Q: How does a small protein grip a surface that mixes a strand's polar backbone with oily helical side chains and scattered charges? That is the problem this site on the gammaproteobacterial transcriptional regulator YfaX poses for a 93-residue minibinder.

Target: MRSHEGKSLSLYRSGIGKCLLAWQPAAVQQSIIEELVWEQMTPTTITHPQRLYEELARIRRQGWSYDNGEDYADVRCVAAPVFNANNELTAAISVVGTRLQINEEYRDYLAGKAIACARDISRLLGWKSPFDLQAS

Starting binder: LYATPLVAVEDGRTFLVAASGRDPSALTERRASVSRDVDGDRVDAVFERDPRTRRWRPVRASSERGRRVRVLAVAEFDFDGVRVLVALGLLRR

The two are predicted to dock like this:
């Protein structure tokens, strides 16, 4: 993921970055995490490798990623993965807002919307989910 | 509140763009225009919605450097009453 607005995308402090990292093979995750330079940007920033591994596992279990003000204290972000026909992560979809715009209940609602959007794009790419295979 | 799709781009070739219905120059009921820098190359795309099927299709996609632009998927989504068109593309050579 590349931004052309100046700042590099954080792999451990952003919803998109954590989403992209969560679906990497374990060896790739380990290689990246071992080389991270940890910075505490806000009170919620994850700054320990073990805590990041736990967060990535949580993201994979629930199917979406959340930035709880980890890079900028007033920013909230929900992200969901997009897969190609080979079941490989190729992109992520995000919804961004402020702390006041995205509370816990609204966050879960937006996560559902982001997941649905990501799955629809994935299916257009040829991705087959377990439910799609059962339905066909 | 707004949806801002962002994309992990392998080799700078795969990209995602979005147009929000809060910007009528970017997304109307029948047309969308998007622009994004992909690996140092400006990519522009225009989409139109078939009024019968309501499906979106690309009608123009080009890069400033003349690379081939292929739209792999495009669809419209509703995020709490805000219309967002999301498209995934491939920039080749």
């Amino acid at each position: 993921m590349r931004s052309h607005e100046g700042k590099s995308l954080s792999l451990y402090r952003s919803g998109i970055g954590k989403c992209l990292l969560a679906w990497q093979p374990a060896a790739v995750q380990q290689s990246i995490i071992e080389e991270l330079v940890w910075e505490q940007m806000t009170p919620t920033t994850i700054t320990h490798p073990q805590r990041l591994y736990e967060e990535l596992a949580r993201i994979r279990r629930q199917g979406w990623s959340y930035d709880n003000g980890e890079d900028y204290a007033d920013v909230r972000c929900v992200a969901a993965p997009v897969f190609n026909a080979n079941n490989e992560l190729t992109a992520a979809i995000s919804v961004v807002g402020t702390r006041l715009q995205i509370n816990e209940e609204y966050r879960d609602y937006l996560a559902g919307k982001a997941i649905a959007c990501a799955r629809d794009i994935s299916r257009l790419l040829g991705w087959k989910s377990p439910f799609d295979l059962q339905a066909s | 509140l707004y949806a801002t799709p962002l994309v992990a781009v392998e080799d700078g070739r795969t990209f995602l763009v979005a147009a929000s219905g809060r910007d009528p120059s970017a997304l109307t009921e029948r047309r969308a225009s998007v622009s994004r820098d992909v690996d140092g190359d400006r990519v522009d795309a225009v989409f139109e919605r078939d009024p019968r099927t309501r499906r979106w299709r690309p009608v123009r996609a080009s890069s400033e450097r003349g690379r081939r632009v292929r739209v792999l998927a495009v669809a419209e989504f509703d995020f709490d009453g805000v219309r967002v068109l999301v498209a995934l593309g491939l920039l080749r050579r």

A: Every structure and binding verdict here comes from computation, with no experimental measurement behind it. In the starting model, binder Y2 and T4 pair backbone to backbone with target V96 and S94. Binder F77, F79, V86 and L88 lie against the target helix that carries K113, C117 and I121. This design is the first incumbent, the best so far, on which candidates are built.

Q: Binder D80 hydrogen-bonds to target Y106 and leans on Y109, while binder L88 rests on target I121 and L125. Is D80K+L88E an improvement over the incumbent?

A: No, it is predicted to be a large step backward, with no reliable binding pose. Reversing the charge at 80 and putting a carboxylate against hydrocarbon at 88 could each be costly, but their effects cannot be separated.

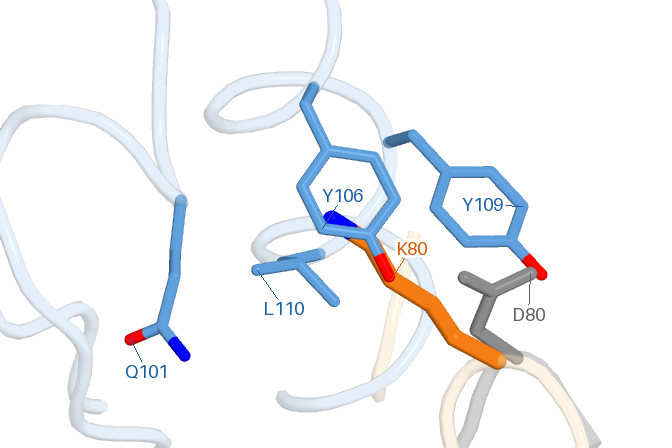
D80K overlaid on the earlier pose, with the old side chain gray, the new one orange, and target Q101, Y106, Y109 and L110 blue. The close-ups each come from a single predicted structure, whose polar contacts are dashed; only those that persist from model to model count as bonds in the text.

Q: Binder D37 has no regular partner on the target, and binder F77 sits against target C117, D120 and I121. Does D37E+F77R strengthen or weaken the complex?

A: It weakens the predicted complex severely, leaving the binder's placement uncertain. F77R is the likelier cause, since it swaps an interface ring for a long, charged chain, though it is not tested alone.

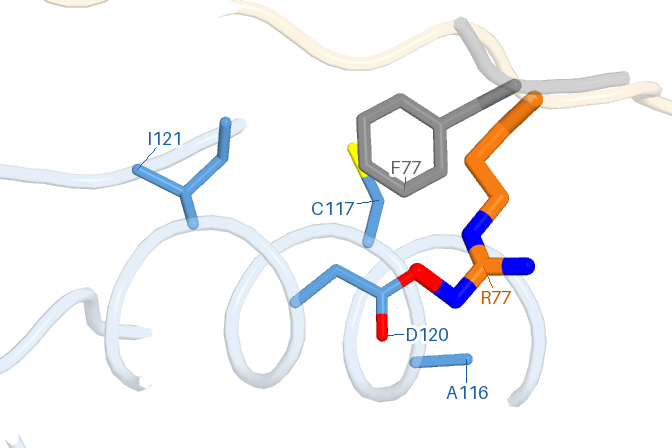
F77R with target A116, C117, D120 and I121.

Q: Binder L1 nestles among target V95, Q101, I102, Y106 and L110, and binder loop residue D39 forms a salt bridge with target R2. Is complex formation favoured or disfavoured by L1T+D39S?

A: Strongly disfavoured in the prediction, and no convincing pose emerges. Threonine offers less nonpolar surface and serine cannot supply the charge, so either loss may matter.

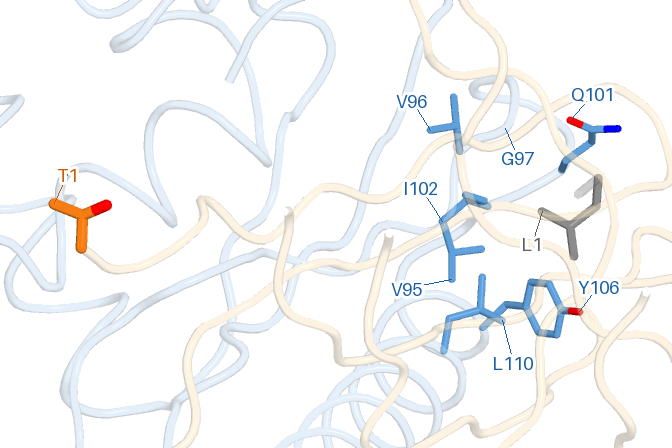
L1T overlaid on the earlier pose, among target V95, Q101, I102, Y106 and L110.

Q: D78, on the binder's sixth strand, only grazes target K113. Is D78E an improvement?

A: Yes, a predicted improvement, and it becomes the incumbent. E78 merely brushes target Y109 and K113, but the binder shifts. Its A75 meets target I121, and its F79 meets target Y109 and L110. Binder L1 leaves target I102 and L110, and binder Y2 loses its backbone pairing. A longer acid may suit the nearby lysine, though such light contact does not explain the gain.

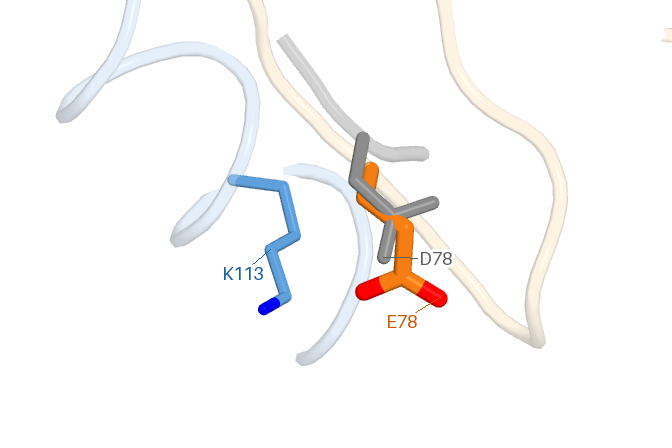
D78E beside target K113.

Q: Binder L72, on the same strand, touches target L125. Does L72W strengthen or weaken the complex?

A: It greatly weakens predicted binding, and the model cannot place the binder with confidence. Tryptophan is also hydrophobic, so the trouble may be fitting its broad, rigid rings into a space suited to leucine.

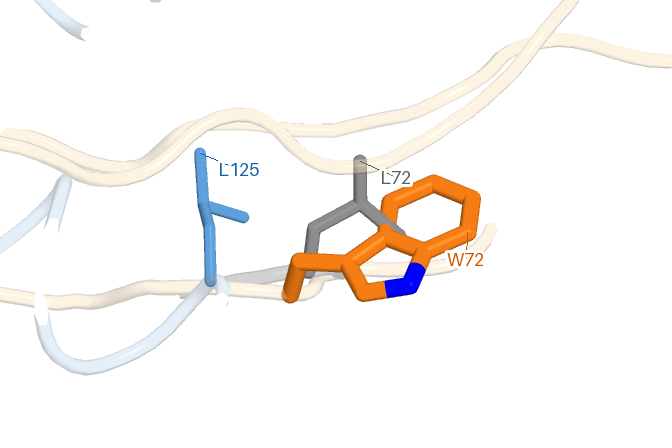
L72W overlaid on the earlier pose, beside target L125.

Q: In the incumbent, binder loop residue D80 lies against target Y106, hydrogen-bonds to it, and has a backbone hydrogen bond with target Y109. Is complex formation favoured or disfavoured by D80V?

A: Heavily disfavoured, by the prediction, with no dependable pose. Valine's side chain cannot accept a hydrogen bond, and its branching may also strain the loop.

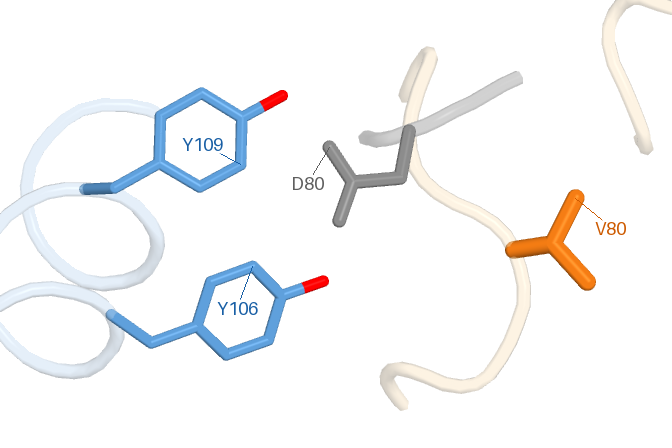
D80V overlaid on the earlier pose, with target Y106 and Y109.

Q: D80E lengthens that same partner of target Y106 and keeps its charge. Is it an improvement over the incumbent?

A: No, predicted binding falls a long way, and the pose is unresolved. Negative charge is apparently not enough. An extra methylene may carry the carboxylate past the spot where it bonds well.

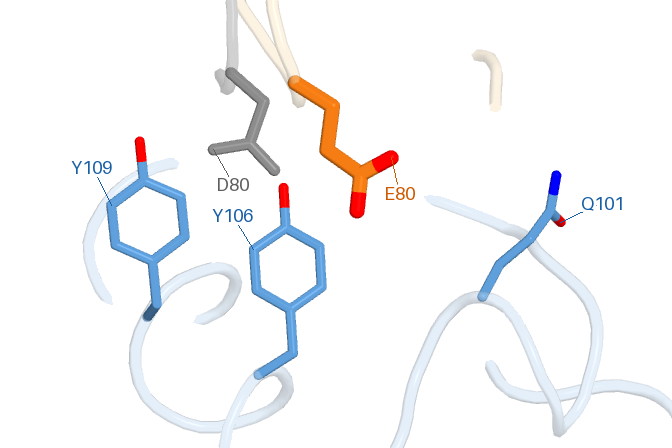
D80E with target Q101, Y106 and Y109.

Q: Next door, binder F79 rests on target Y109 and L110. Does F79Q strengthen or weaken the complex?

A: It sharply weakens the modelled complex, which has no trustworthy arrangement. A flexible polar amide is probably a poor substitute for a flat nonpolar ring against this helix.

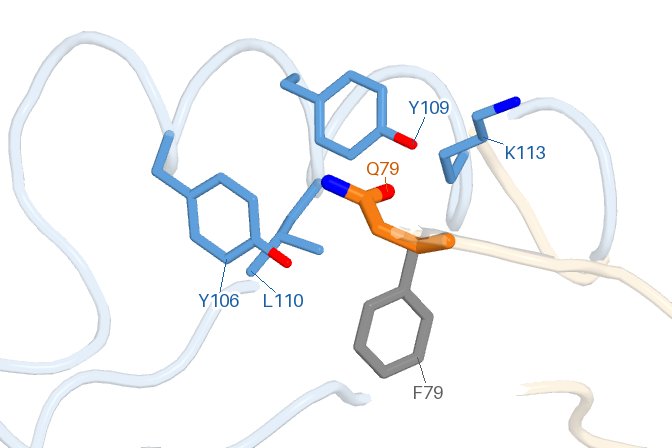
F79Q overlaid on the earlier pose, with target Y106, Y109, L110 and K113.

Q: D80F puts a ring where the binder's aspartate bonds with target Y106 and Y109. Is complex formation favoured or disfavoured?

A: It is predicted to be strongly disfavoured. F80 settles on target L110, without either hydrogen bond. Binder F77 gains target D120 and binder F79 trades target Y109 for V95, while binder A75 and V86 lose contacts with the helix. Together with valine and glutamate, this suggests that the position needs both aspartate's short reach and its polarity.

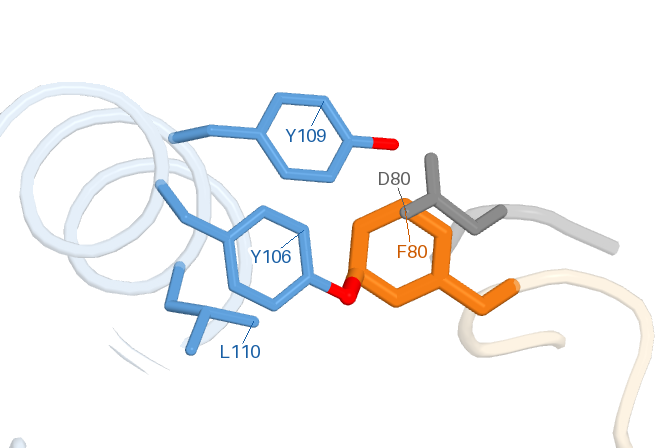
D80F with target Y106, Y109 and L110.

Q: Binder R36, on the third strand, makes no lasting target contact, while binder F79 lies on target Y109 and L110. Is R36L+F79S an improvement?

A: No, it is a major predicted setback, with no clear pose. Losing the ring at 79 would fit the glutamine result, although R36L may contribute.

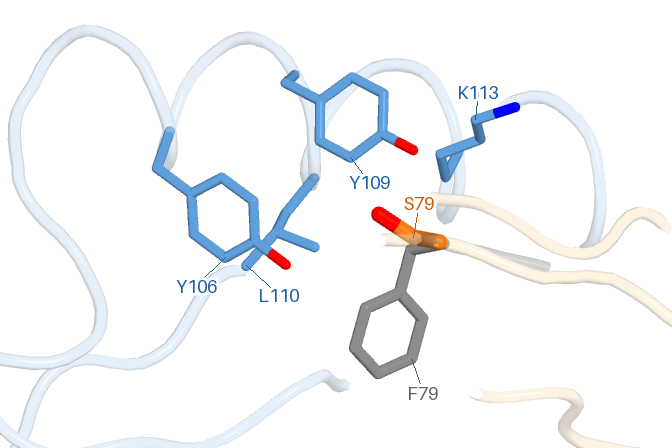
F79S overlaid on the earlier pose, with target Y106, Y109, L110 and K113.

Q: Binder A75, on the sixth strand, touches target I121. Does A75K strengthen or weaken the complex?

A: It weakens it in the prediction. K75 lies against target D120 without a salt bridge, and the binder moves. Its Y2 pairs with target V96 again, its F79 slides from target Y109 and L110 to V95 and K113, and its V86 leaves target C117. Lysine may be too long and polar for this spot, even with an acid nearby.

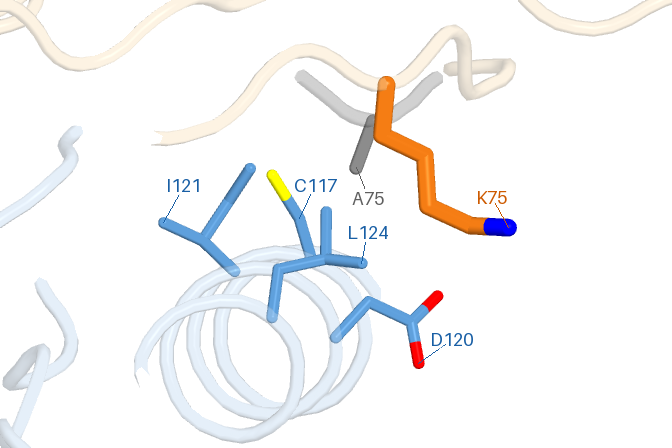
A75K with target C117, D120, I121 and L124.

Q: Binder T14, on the second strand, just skims target T90. Is complex formation favoured or disfavoured by T14Q?

A: Neither; predicted binding is about the same, so the D78E design remains the incumbent. Q14 also skims T90. Binder L1 regains target I102, binder Y2 and T4 pair with the target strand, and binder L88 loses target I121. Position 14 seems peripheral enough to accept either polar side chain.

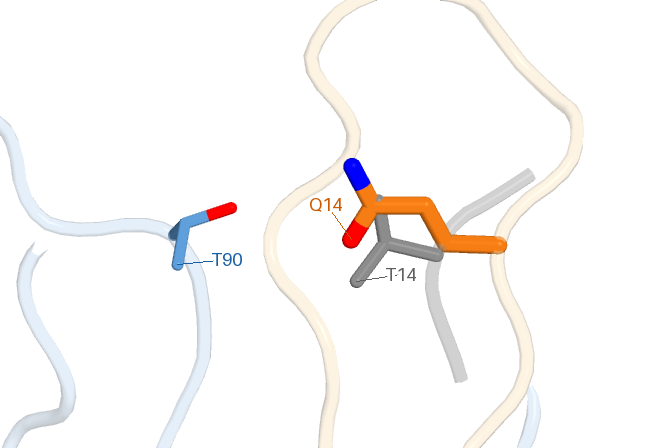
T14Q beside target T90.

Q: Binder F77 now rests on target C117. Is F77H an improvement over the incumbent?

A: Yes, predicted binding improves, and F77H is carried forward with D78E. H77 fits against target A116, C117 and D120 and hydrogen-bonds to D120. Binder F79 moves from target Y109 and L110 to K113, and binder A75 leaves target I121. Histidine plausibly works by keeping a compact ring while adding a partner for the acid. Arginine, tried alongside D37E, can also donate hydrogen bonds but lacks that shape.

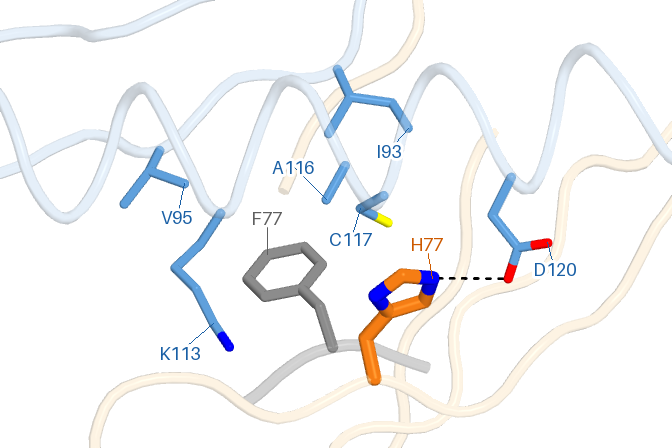
F77H with target K113, A116, C117 and D120.

Q: In this incumbent, binder E78 forms a salt bridge with target K113. Does E78R strengthen or weaken the complex?

A: It weakens the computed complex. R78 hardly reaches K113, and the salt bridge is gone. The likely cost is replacing an attraction with two neighbouring positive charges.

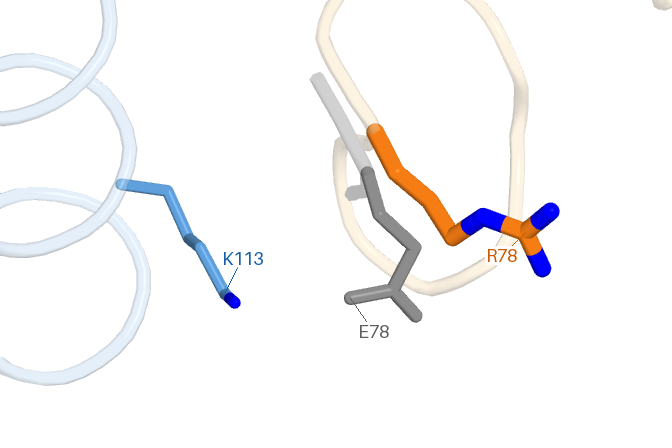
E78R beside target K113.

Q: Binder F79 now sits against target V95 and K113. Is complex formation favoured or disfavoured by F79N?

A: Greatly disfavoured in the model, with no credible pose. As with glutamine and serine, a smaller polar group probably cannot cover the nonpolar surface that phenylalanine does.

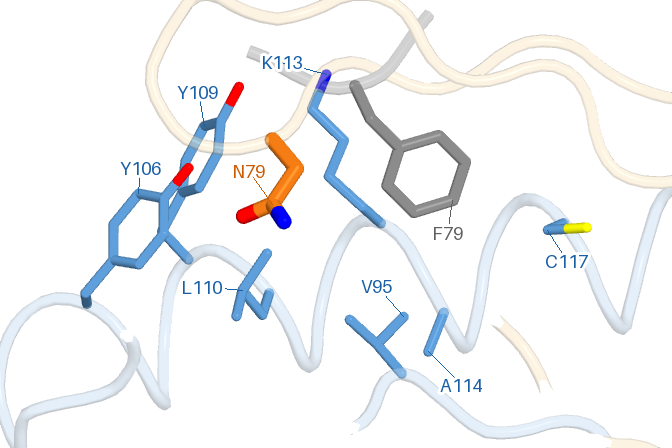
F79N with target V95, L110, K113, A114 and C117.

Q: On the binder's first strand, neither A3 nor L6 keeps a consistent target contact in the incumbent. Is A3V+L6S an improvement?

A: Yes, it is a predicted improvement, and both changes are kept. V3 lightly touches target I93, S94 and V95, while S6 meets target I16 and pairs backbone to backbone with target A92. The pose shifts, and binder A8 settles against target L89 and T90, bonding to the T90 backbone. Binder L16 loses target I93, and binder D80 loses its backbone bond with target Y109.

Longer strand pairing may explain the gain. Valine favours strand geometry, and a smaller residue at 6 could let the backbones approach, but neither change can take the credit alone.

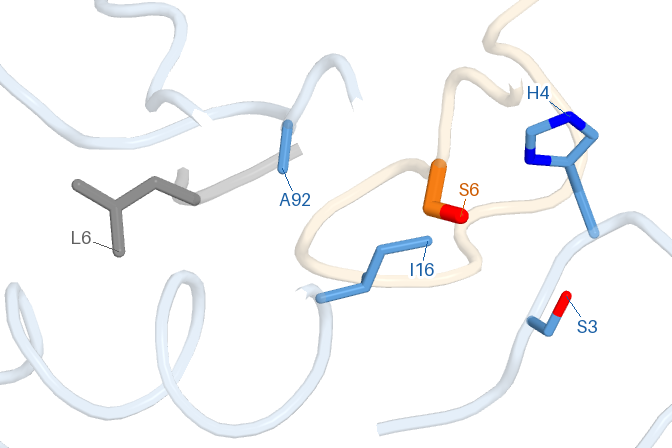
L6S with the old binder overlaid on the new pose, near target S3, H4, I16 and A92.

Q: Which design comes out best overall?

A: The one carrying A3V+L6S+F77H+D78E. Its predicted binding is far better than the starting design's, and its interface is modelled with confidence.

Final binder: LYVTPSVAVEDGRTFLVAASGRDPSALTERRASVSRDVDGDRVDAVFERDPRTRRWRPVRASSERGRRVRVLAVAEHEFDGVRVLVALGLLRR

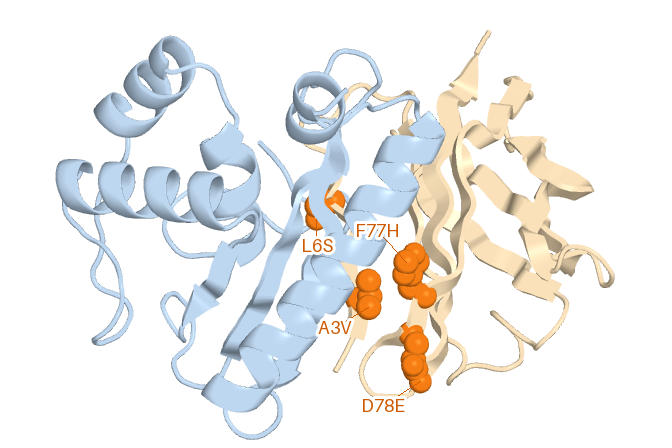
The whole final complex, with the target pale blue, the binder pale orange, and side chains that differ from the start as orange spheres.

Q: What does this target want from a binder?

A: The predictions favour a strand paired along the target's backbone, with binder Y2, T4, S6 and A8 bonding to target V96, S94, A92 and T90. Beside it, they favour nonpolar cover: binder F79 against target V95, K113, A114 and C117, and binder L72, A73, V86 and L88 over the helical patch around target I121 and L125. Binder L1 covers target I102 and L110, although it and L88 are varied only in paired changes.

The preferred polar groups are closely matched to their neighbours: histidine at binder 77 for target D120, glutamate at 78 near target K113, and aspartate at 80 for target Y106. The predictions argue against polar replacements at binder 79, tryptophan at 72, positive charge at 75 or 78, and giving up aspartate at 80, even for glutamate.